# Side-chain swaps in a minibinder against ribosomal protein uL22

The target was the bacterial large ribosomal subunit protein uL22.

Target sequence: MQVTAREKYIRMSPRKMRLVVDAVRGKPVNEALAILRFMPTVAAEAVRKAVASAVANAENNDALDAEDLYIHSITSDTGPSMKRFRPRAHGRVSPLIKRSANLTVVLAEKES

Starting binder sequence: SPLDEFAKYVARNLIEILEKYSDPYAKEIIELAKELIEDPEKALDKLIEKLEKYIEKLEKKPKSNRRNFIIFVLKLSIKLLKAYKEAKANQ

In silico complex, binder last:
């Protein structure tokens, strides 16, 4: 059985997110959460939150046990970008591009 | 240094995970991890040795998800601390 969770509009570049995603793909969810705790980055925290949300959905909606789940697939896609403009000293304005990512997590039951 | 801060971060996470257990081996590892936070190079070899010894003890116990998770955390910590040791030696 598979359970899907999505986290949209994460303020993180898709490239940085993909590096973290690749580190946890295919792992049991508890091992993945431990890996993410050992990564002191904002991207790892975002992935950890998405995995934890998917686990909560599986537990609440399908009565699944986290110990029986693994990350079947996890992907990061480019989300919308936002332009911002910062006023600068001496009358200058510099553009700022805020990048985002969409994260999709699919959990599945381990084979027994 | 950034390498030392990484090693301290590994030690802090190890303490947080192991604090939930009353096992004497876990308590000894916590104390060595605290020593590493104060002086990463002094406690490093002792901590790695104790992590390896705890894995050996756990591998003799019946398989369980809890046992397997703890073994995974210990092995991950050893991998990261050995990488720190190698990186420090090349500085």
């Amino acid at each position: 059985m598979q359970v899907t969770a999505r986290e949209k509009y994460i303020r993180m570049s898709p490239r940085k997110m993909r590096l973290v995603v690749d580190a946890v793909r295919g792992k049991p969810v508890n091992e993945a959460l431990a890996i993410l705790r050992f990564m002191p980055t904002v991207a790892a925290e975002a992935v950890r939150k998405a995995v934890a949300s998917a686990v909560a959905n599986a537990e609440n909606n399908d009565a699944l046990d986290a110990e029986d789940l693994y990350i079947h697939s996890i992907t990061s896609d480019t989300g919308p970008s936002m332009k911002r403009f910062r006023p600068r000293a001496h009358g200058r304005v510099s553009p700022l591009i805020k990048r985002s990512a969409n994260l999709t997590v699919v959990l599945a039951e381990k084979e027994s | 240094s950034p390498l030392d801060e990484f090693a301290k971060y590994v030690a802090r996470n190890l303490i947080e995970i192991l604090e939930k257990y009353s096992d004497p081996y876990a308590k000894e590892i916590i104390e060595l991890a605290k020593e590493l936070i104060e002086d990463p190079e002094k406690a490093l070899d002792k901590l790695i040795e104790k992590l390896e010894k705890y894995i050996e003890k756990l591998e003799k116990k019946p398989k369980s998800n809890r046992r397997n998770f703890i073994i995974f955390v210990l092995k991950l910590s050893i991998k990261l601390l050995k990488a720190y040791k190698e990186a420090k030696a090349n500085q």

All structures and binding effects described here were computed, and none was observed experimentally.

## 1. K42T

Binding-wise, the K42T mutant was predicted to be essentially unchanged. Binder position 42 lay in a loop, where neither lysine nor threonine made a lasting contact with the target. The starting design remained the running best.

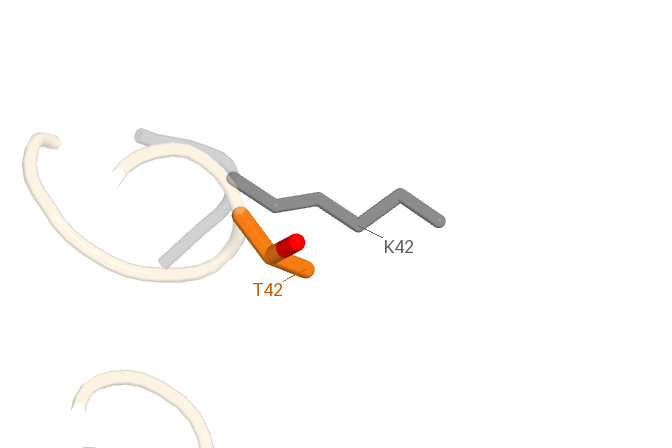
K42T, with the old binder laid onto the new pose, the old side chain gray and the new one orange; target residues, blue in the close-ups, are too distant to appear here. In every panel, a dashed line is a polar contact in that particular model; the text follows the consensus of the predictions, so the two can differ.

## 2. Y9W, I17V, L36F and L76M

With Y9W, I17V, L36F and L76M, predicted recognition of the target was poorer, and the swaps were dropped. In binder helix 1, Y9 had hydrogen-bonded to the backbone of target R37 and rested against R37, F38 and P40. Binder I17 had also touched target F38, while L76 in helix 4 had met I35 and F38. L36, in helix 2, had made no regular contact. The mutant could not be placed reliably on the target, and no single swap could be blamed.

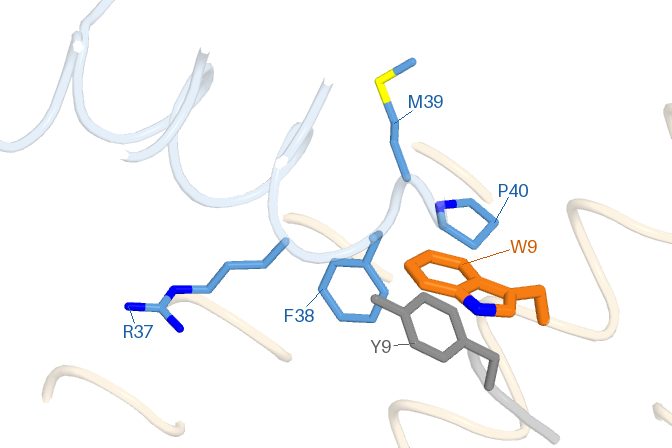
Y9W beside target R37, F38, M39 and P40.

## 3. Y9F, I17V, F69L and L80G

Of the running best and the mutant carrying Y9F, I17V, F69L and L80G, the running best was the better predicted binder. Y9F removed the hydroxyl available for bonding to the target backbone. The other swaps shrank binder side chains that had touched the target: I17 and L80 at F38, and F69 at N30 and A34. Any of these losses may have contributed, and the mutant's docking was too uncertain to tell them apart.

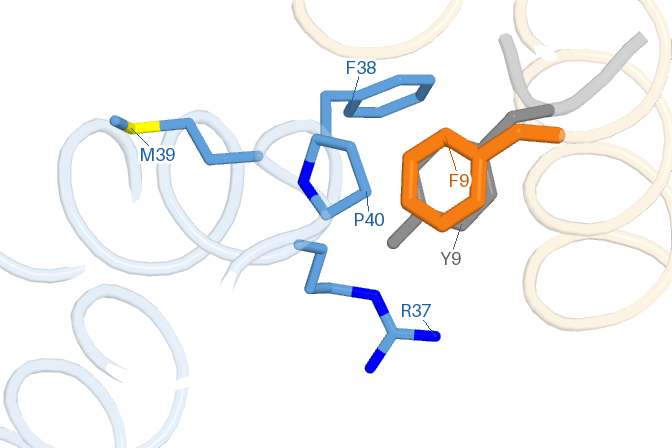
Y9F beside target R37, F38, M39 and P40.

## 4. L80W

The L80W swap impaired predicted binding and was not kept. From binder helix 4, L80 had leaned against target F38, whereas the tryptophan mutant found no dependable binding position. An indole is hydrophobic too, but it was perhaps too bulky for a spot where several binder side chains converged on one ring.

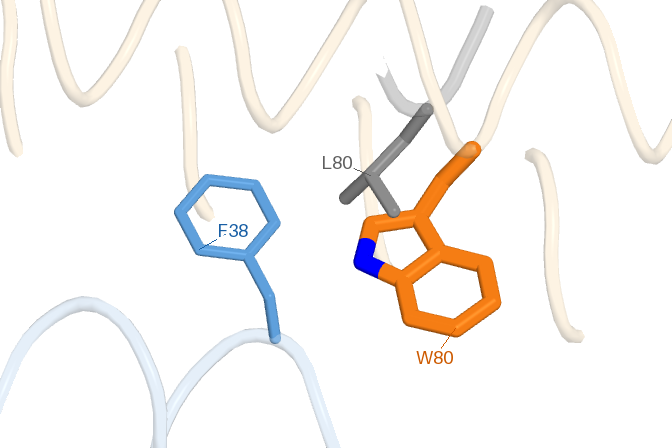
L80W beside target F38.

## 5. F6Y

In the F6Y mutant, predicted recognition of the target was better. F6, in binder helix 1, had only grazed target F38. Tyrosine hydrogen-bonded to the backbone of that residue and settled against target P40. The added hydroxyl probably gave the ring a polar anchor at no cost in aromatic surface. This mutant became the running best.

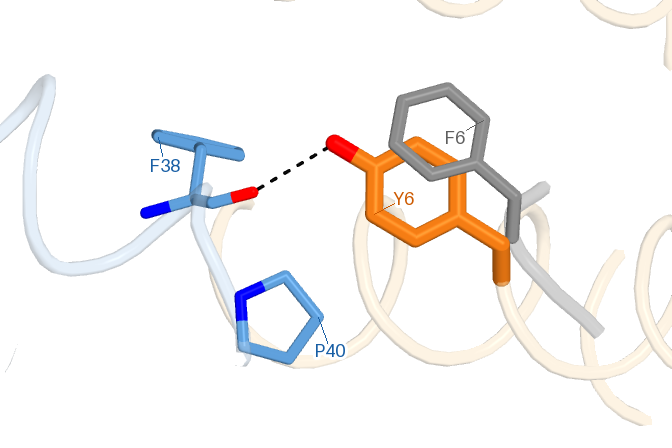
F6Y beside target F38 and P40.

## 6. Y6H, V10A, N65S and F72N

Between the running best and the mutant with Y6H, V10A, N65S and F72N, the prediction favored the running best by a wide margin. The swaps shortened binder Y6, trimmed V10 where it had met target F38, and put a polar amide in place of the F72 ring that had covered target E31 and I35. Binder N65 had merely brushed target E67, D68 and K110. No trustworthy complex emerged. Lost hydrophobic surface was a plausible cause, though the swaps were not separated.

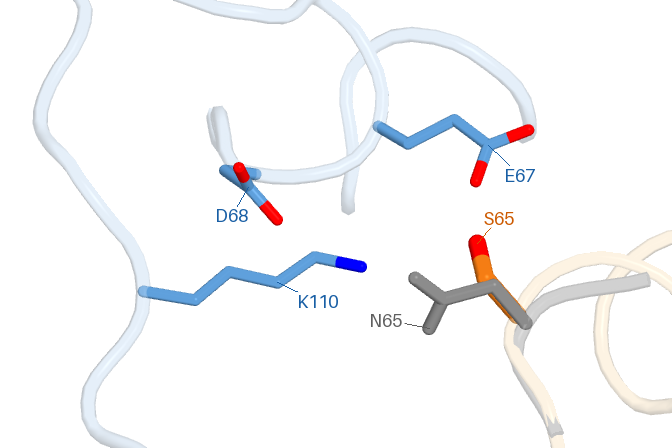
N65S near target E67, D68 and K110, with the mutant laid onto the earlier design's pose.

## 7. Y6N

Predicted binding was severely impaired in the Y6N mutant, which was discarded. Binder Y6 had reached both the backbone of target F38 and the ring of P40, but with asparagine the binder could not be positioned with any certainty. Asparagine can donate a hydrogen bond, so the missing ingredients were probably tyrosine's length and broad face.

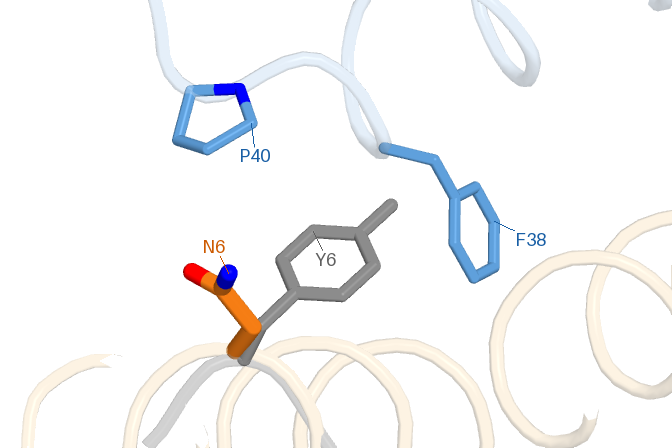
Y6N beside target F38 and P40.

## 8. N13A

With N13A, modelled recognition of the target improved. N13, in binder helix 1, had hydrogen-bonded to the backbone of target R37 and touched F38. Alanine gave up the bond but sat against both residues. Its neighbors gained as well: binder Y9 added a hydrogen bond to target R37 and a contact with M39, and I17 reached target A34. The small methyl group may have let the helix seat more snugly, outweighing the lost bond. N13A joined F6Y in the running best.

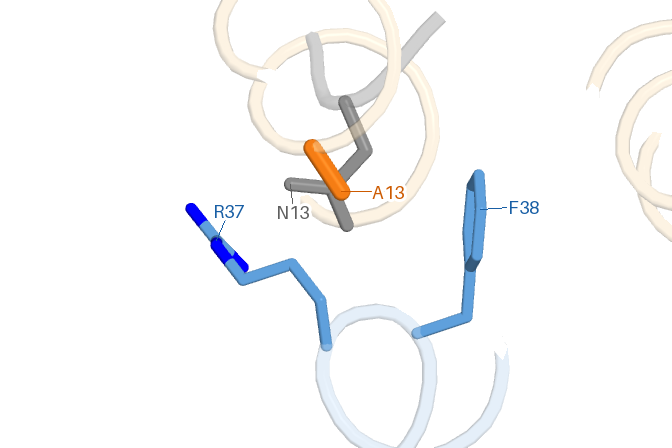
N13A beside target R37 and F38.

## 9. A13W, L14T and I17G

Of the running best and the A13W, L14T and I17G mutant, the running best was expected to bind far better. Tryptophan put a large ring where binder A13 had fitted against target R37 and F38. Glycine removed the I17 side chain that had touched target A34 and F38, while L14 had only skimmed F38. The mutant had no convincing placement. Crowding, lost contact and a helix weakened by glycine were all possible reasons.

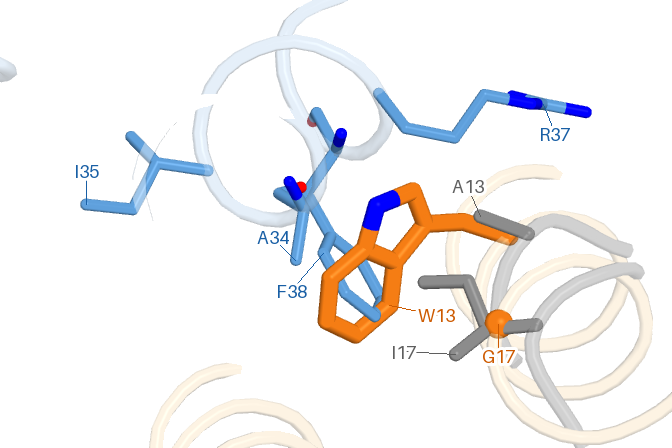
A13W and I17G near target A34, I35, R37 and F38, with the mutant laid onto the earlier design's pose.

## 10. F69Y, V73E and L76R

Binding-wise, the mutant with F69Y, V73E and L76R was predicted to be badly impaired, and it was set aside. In binder helix 4, F69 had lain against target N30, E31 and A34, V73 against F38, and L76 against I35 and F38. The mutant's pose could not be resolved. Charges at 73 and 76 were the likeliest trouble, since burying them against nonpolar side chains is costly, but neither was tested alone.

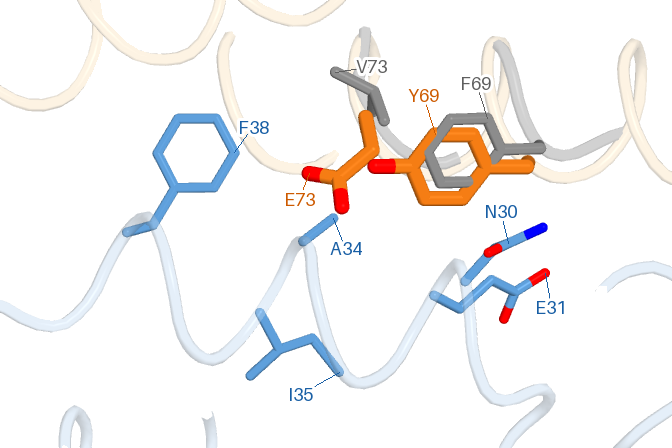
F69Y and V73E near target N30, E31, A34, I35 and F38, with the mutant laid onto the earlier design's pose.

## 11. V10I

In the V10I mutant, predicted recognition of the target was intact but no better. Valine and isoleucine at binder position 10 both rested on target F38, so the extra carbon apparently fitted without adding much. The running best kept its valine.

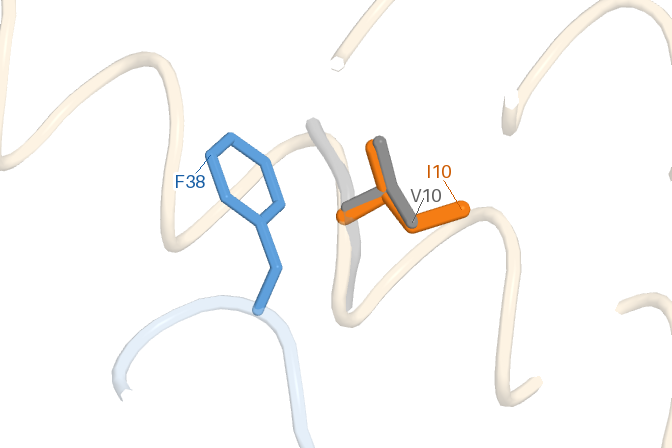
V10I beside target F38.

## 12. Y9I

Set against the Y9I mutant, the running best was by far the better predicted binder. Binder Y9 had hydrogen-bonded to target R37, including its backbone, and spread across F38, M39 and P40. With isoleucine there was no reliable docking. A branched aliphatic side chain offers neither a flat ring nor a polar group, and this site probably needed at least one of them.

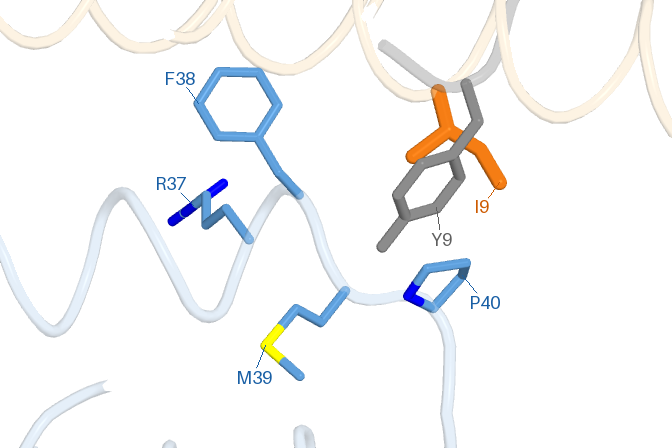
Y9I beside target R37, F38, M39 and P40.

## 13. Y9H, E31A and K61Q

Together, Y9H, E31A and K61Q improved predicted binding. Binder H9 kept the hydrogen bond to the backbone of target R37 and the contacts with F38 and P40, consistent with a need for a polar ring. It lacked tyrosine's other bond to R37 and its contact with M39, and binder Y6 lost its hold on target F38 and P40. The binder's own E31, in helix 2, and K61, in a loop, stayed clear of the target before and after the swaps. The contacts therefore did not explain the gain. All three swaps entered the running best.

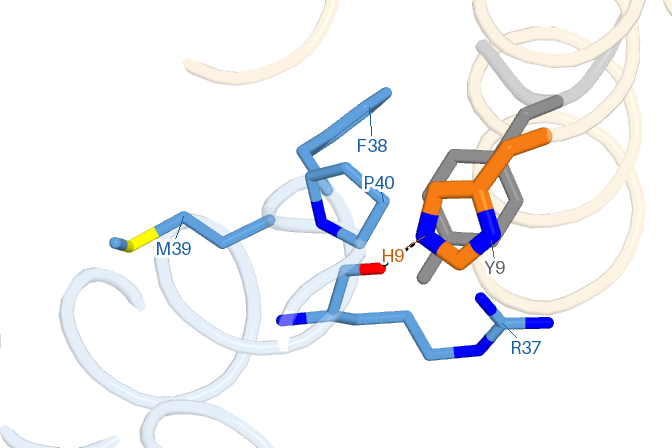
Y9H beside target R37, F38, M39 and P40.

## 14. F72L

With F72L, computed recognition of the target was much poorer, so phenylalanine stayed. Binder F72 had covered target E31 and I35, whereas leucine hardly reached E31. Nearby, binder L76 also lost touch with I35. The ring's size seemed to matter here, both for its own contacts and for keeping this part of helix 4 seated.

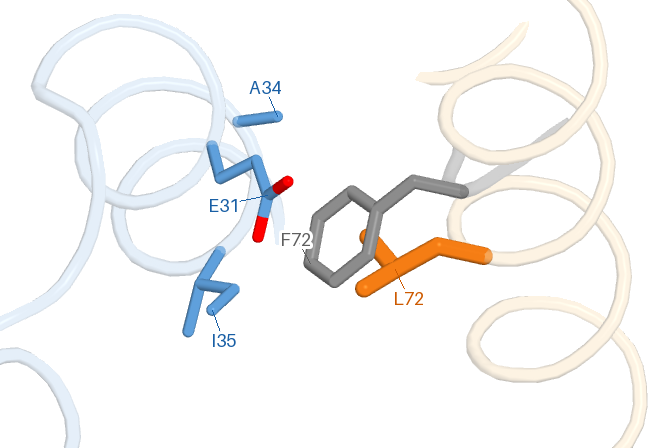
F72L beside target E31, A34 and I35.

## 15. Y6V, L14E and V73L

Of the running best and the Y6V, L14E and V73L mutant, the former was predicted to bind much better. Binder V6 lost the faint contact that tyrosine still made with target P40. E14 grazed target F38 as leucine had, and L73 touched F38 as valine had. These modest differences did not account for so large a drop, although a carboxylate at the edge of a hydrophobic patch may have contributed.

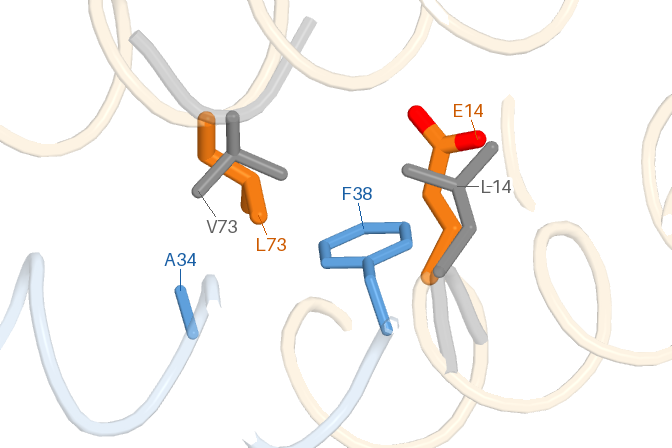
V73L and L14E near target A34 and F38.

## 16. I17V

Binding-wise, the I17V mutant was predicted to be impaired, and it was not carried forward. Binder I17 had touched target A34 and F38, but valine held on to neither, apparently being a carbon too short. The same swap may have contributed to the losses in mutants 2 and 3.

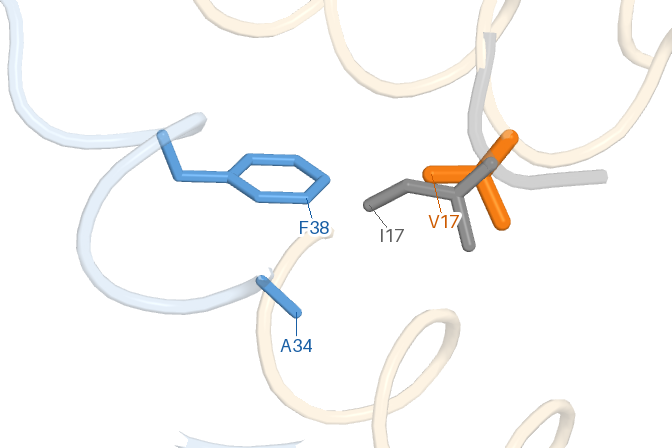
I17V near target A34 and F38.

## 17. Y6M, H9L, N65T and L80F

With Y6M, H9L, N65T and L80F, predicted recognition of the target was far poorer, and the running best stood. Binder Y6 had lightly touched target P40, H9 had bonded to the R37 backbone, N65 had rested on E67, and L80 had met F38. No credible pose remained. H9L echoed the aliphatic swap in mutant 12, and L80F the enlargement in mutant 4, but their shares of the loss were unknown.

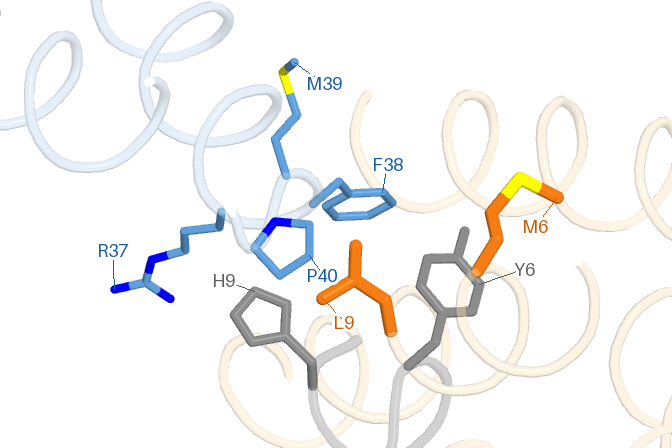
H9L and Y6M near target R37, F38, M39 and P40.

## 18. A13P

Compared with the A13P mutant, the running best was much the stronger predicted binder. Proline still touched target R37 and F38, but its surroundings deteriorated. Binder H9 lost its bond to the R37 backbone and its contact with F38, E16 no longer lay against R37, and binder K20 came close to that like-charged arginine. Proline lacks the backbone NH that a helix needs and probably distorted helix 1.

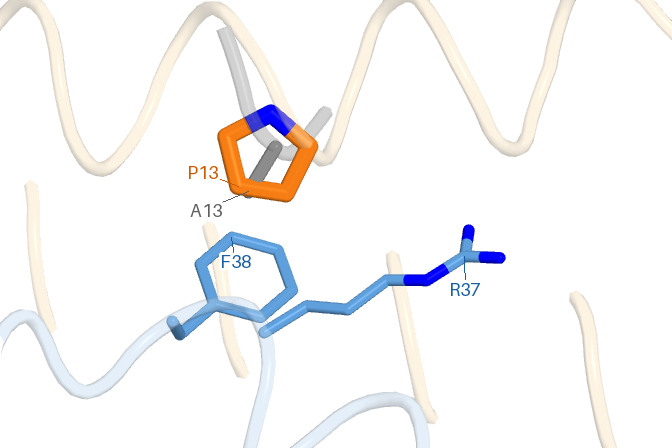
A13P beside target R37 and F38.

## 19. V10I, R12E, K46R and F69D

Predicted binding improved with V10I, R12E, K46R and F69D, and this mutant became the running best. Binder F69 had lain across target N30, E31 and A34. Aspartate instead touched N30 and hydrogen-bonded to it, despite sitting near the like-charged E31. Binder I10 met target F38 as before, position 12 still only skimmed R37, and position 46, in helix 3, stayed out of contact. Elsewhere, binder Y6 regained its bond to the target F38 backbone and its contact with P40, and E16 formed a salt bridge with target R48.

The new bond to N30 may have helped, as may replacing a positive charge near R37 with a negative one. Only V10I had been tried alone, with little effect on an earlier design, so no single swap could take the credit.

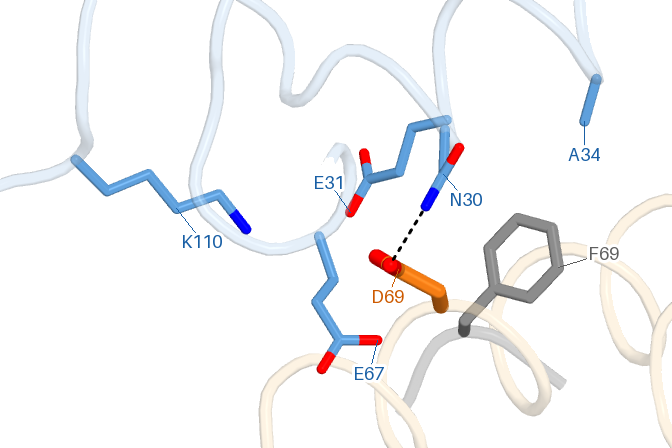
F69D near target N30, E31, A34, E67 and K110.

## The resulting design

Mutant 19 was the overall best, with a confidently modelled interface and far better predicted binding than the start. It carried F6Y, Y9H, V10I, R12E, N13A, E31A, K46R, K61Q and F69D.

Final binder sequence: SPLDEYAKHIAEALIEILEKYSDPYAKEIIALAKELIEDPEKALDRLIEKLEKYIEKLEKQPKSNRRNDIIFVLKLSIKLLKAYKEAKANQ

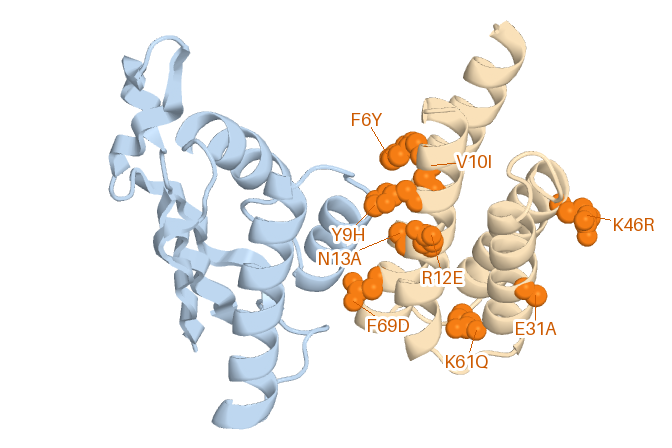
The whole final complex, with the target pale blue, the binder pale orange and side chains that differ from the start as orange spheres.

## What uL22 wants from a binder

The predictions favor a hydrophobic cradle for target F38, built from binder helices 1 and 4: valine or isoleucine at 10, a small alanine at 13, isoleucine at 17, and V73, L76 and L80. Beside it, binder F72 supplies a large ring to cover target E31, A34 and I35.

Around that core they favor polar groups. Tyrosine at binder position 6 and histidine or tyrosine at 9 bond to the target backbone at F38 and R37, respectively, while resting on P40. In the final model, binder E16 paired with target R37 and R48, D69 bonded to N30, and N65 bonded to D68 and the E67 backbone, although none of these was tested alone.

The predictions argue against asparagine at binder position 6, isoleucine at 9, proline at 13, shorter side chains at 17 or 72, and tryptophan at 80. Charges at 73 and 76 also look unfavorable, though that evidence came only from combined swaps.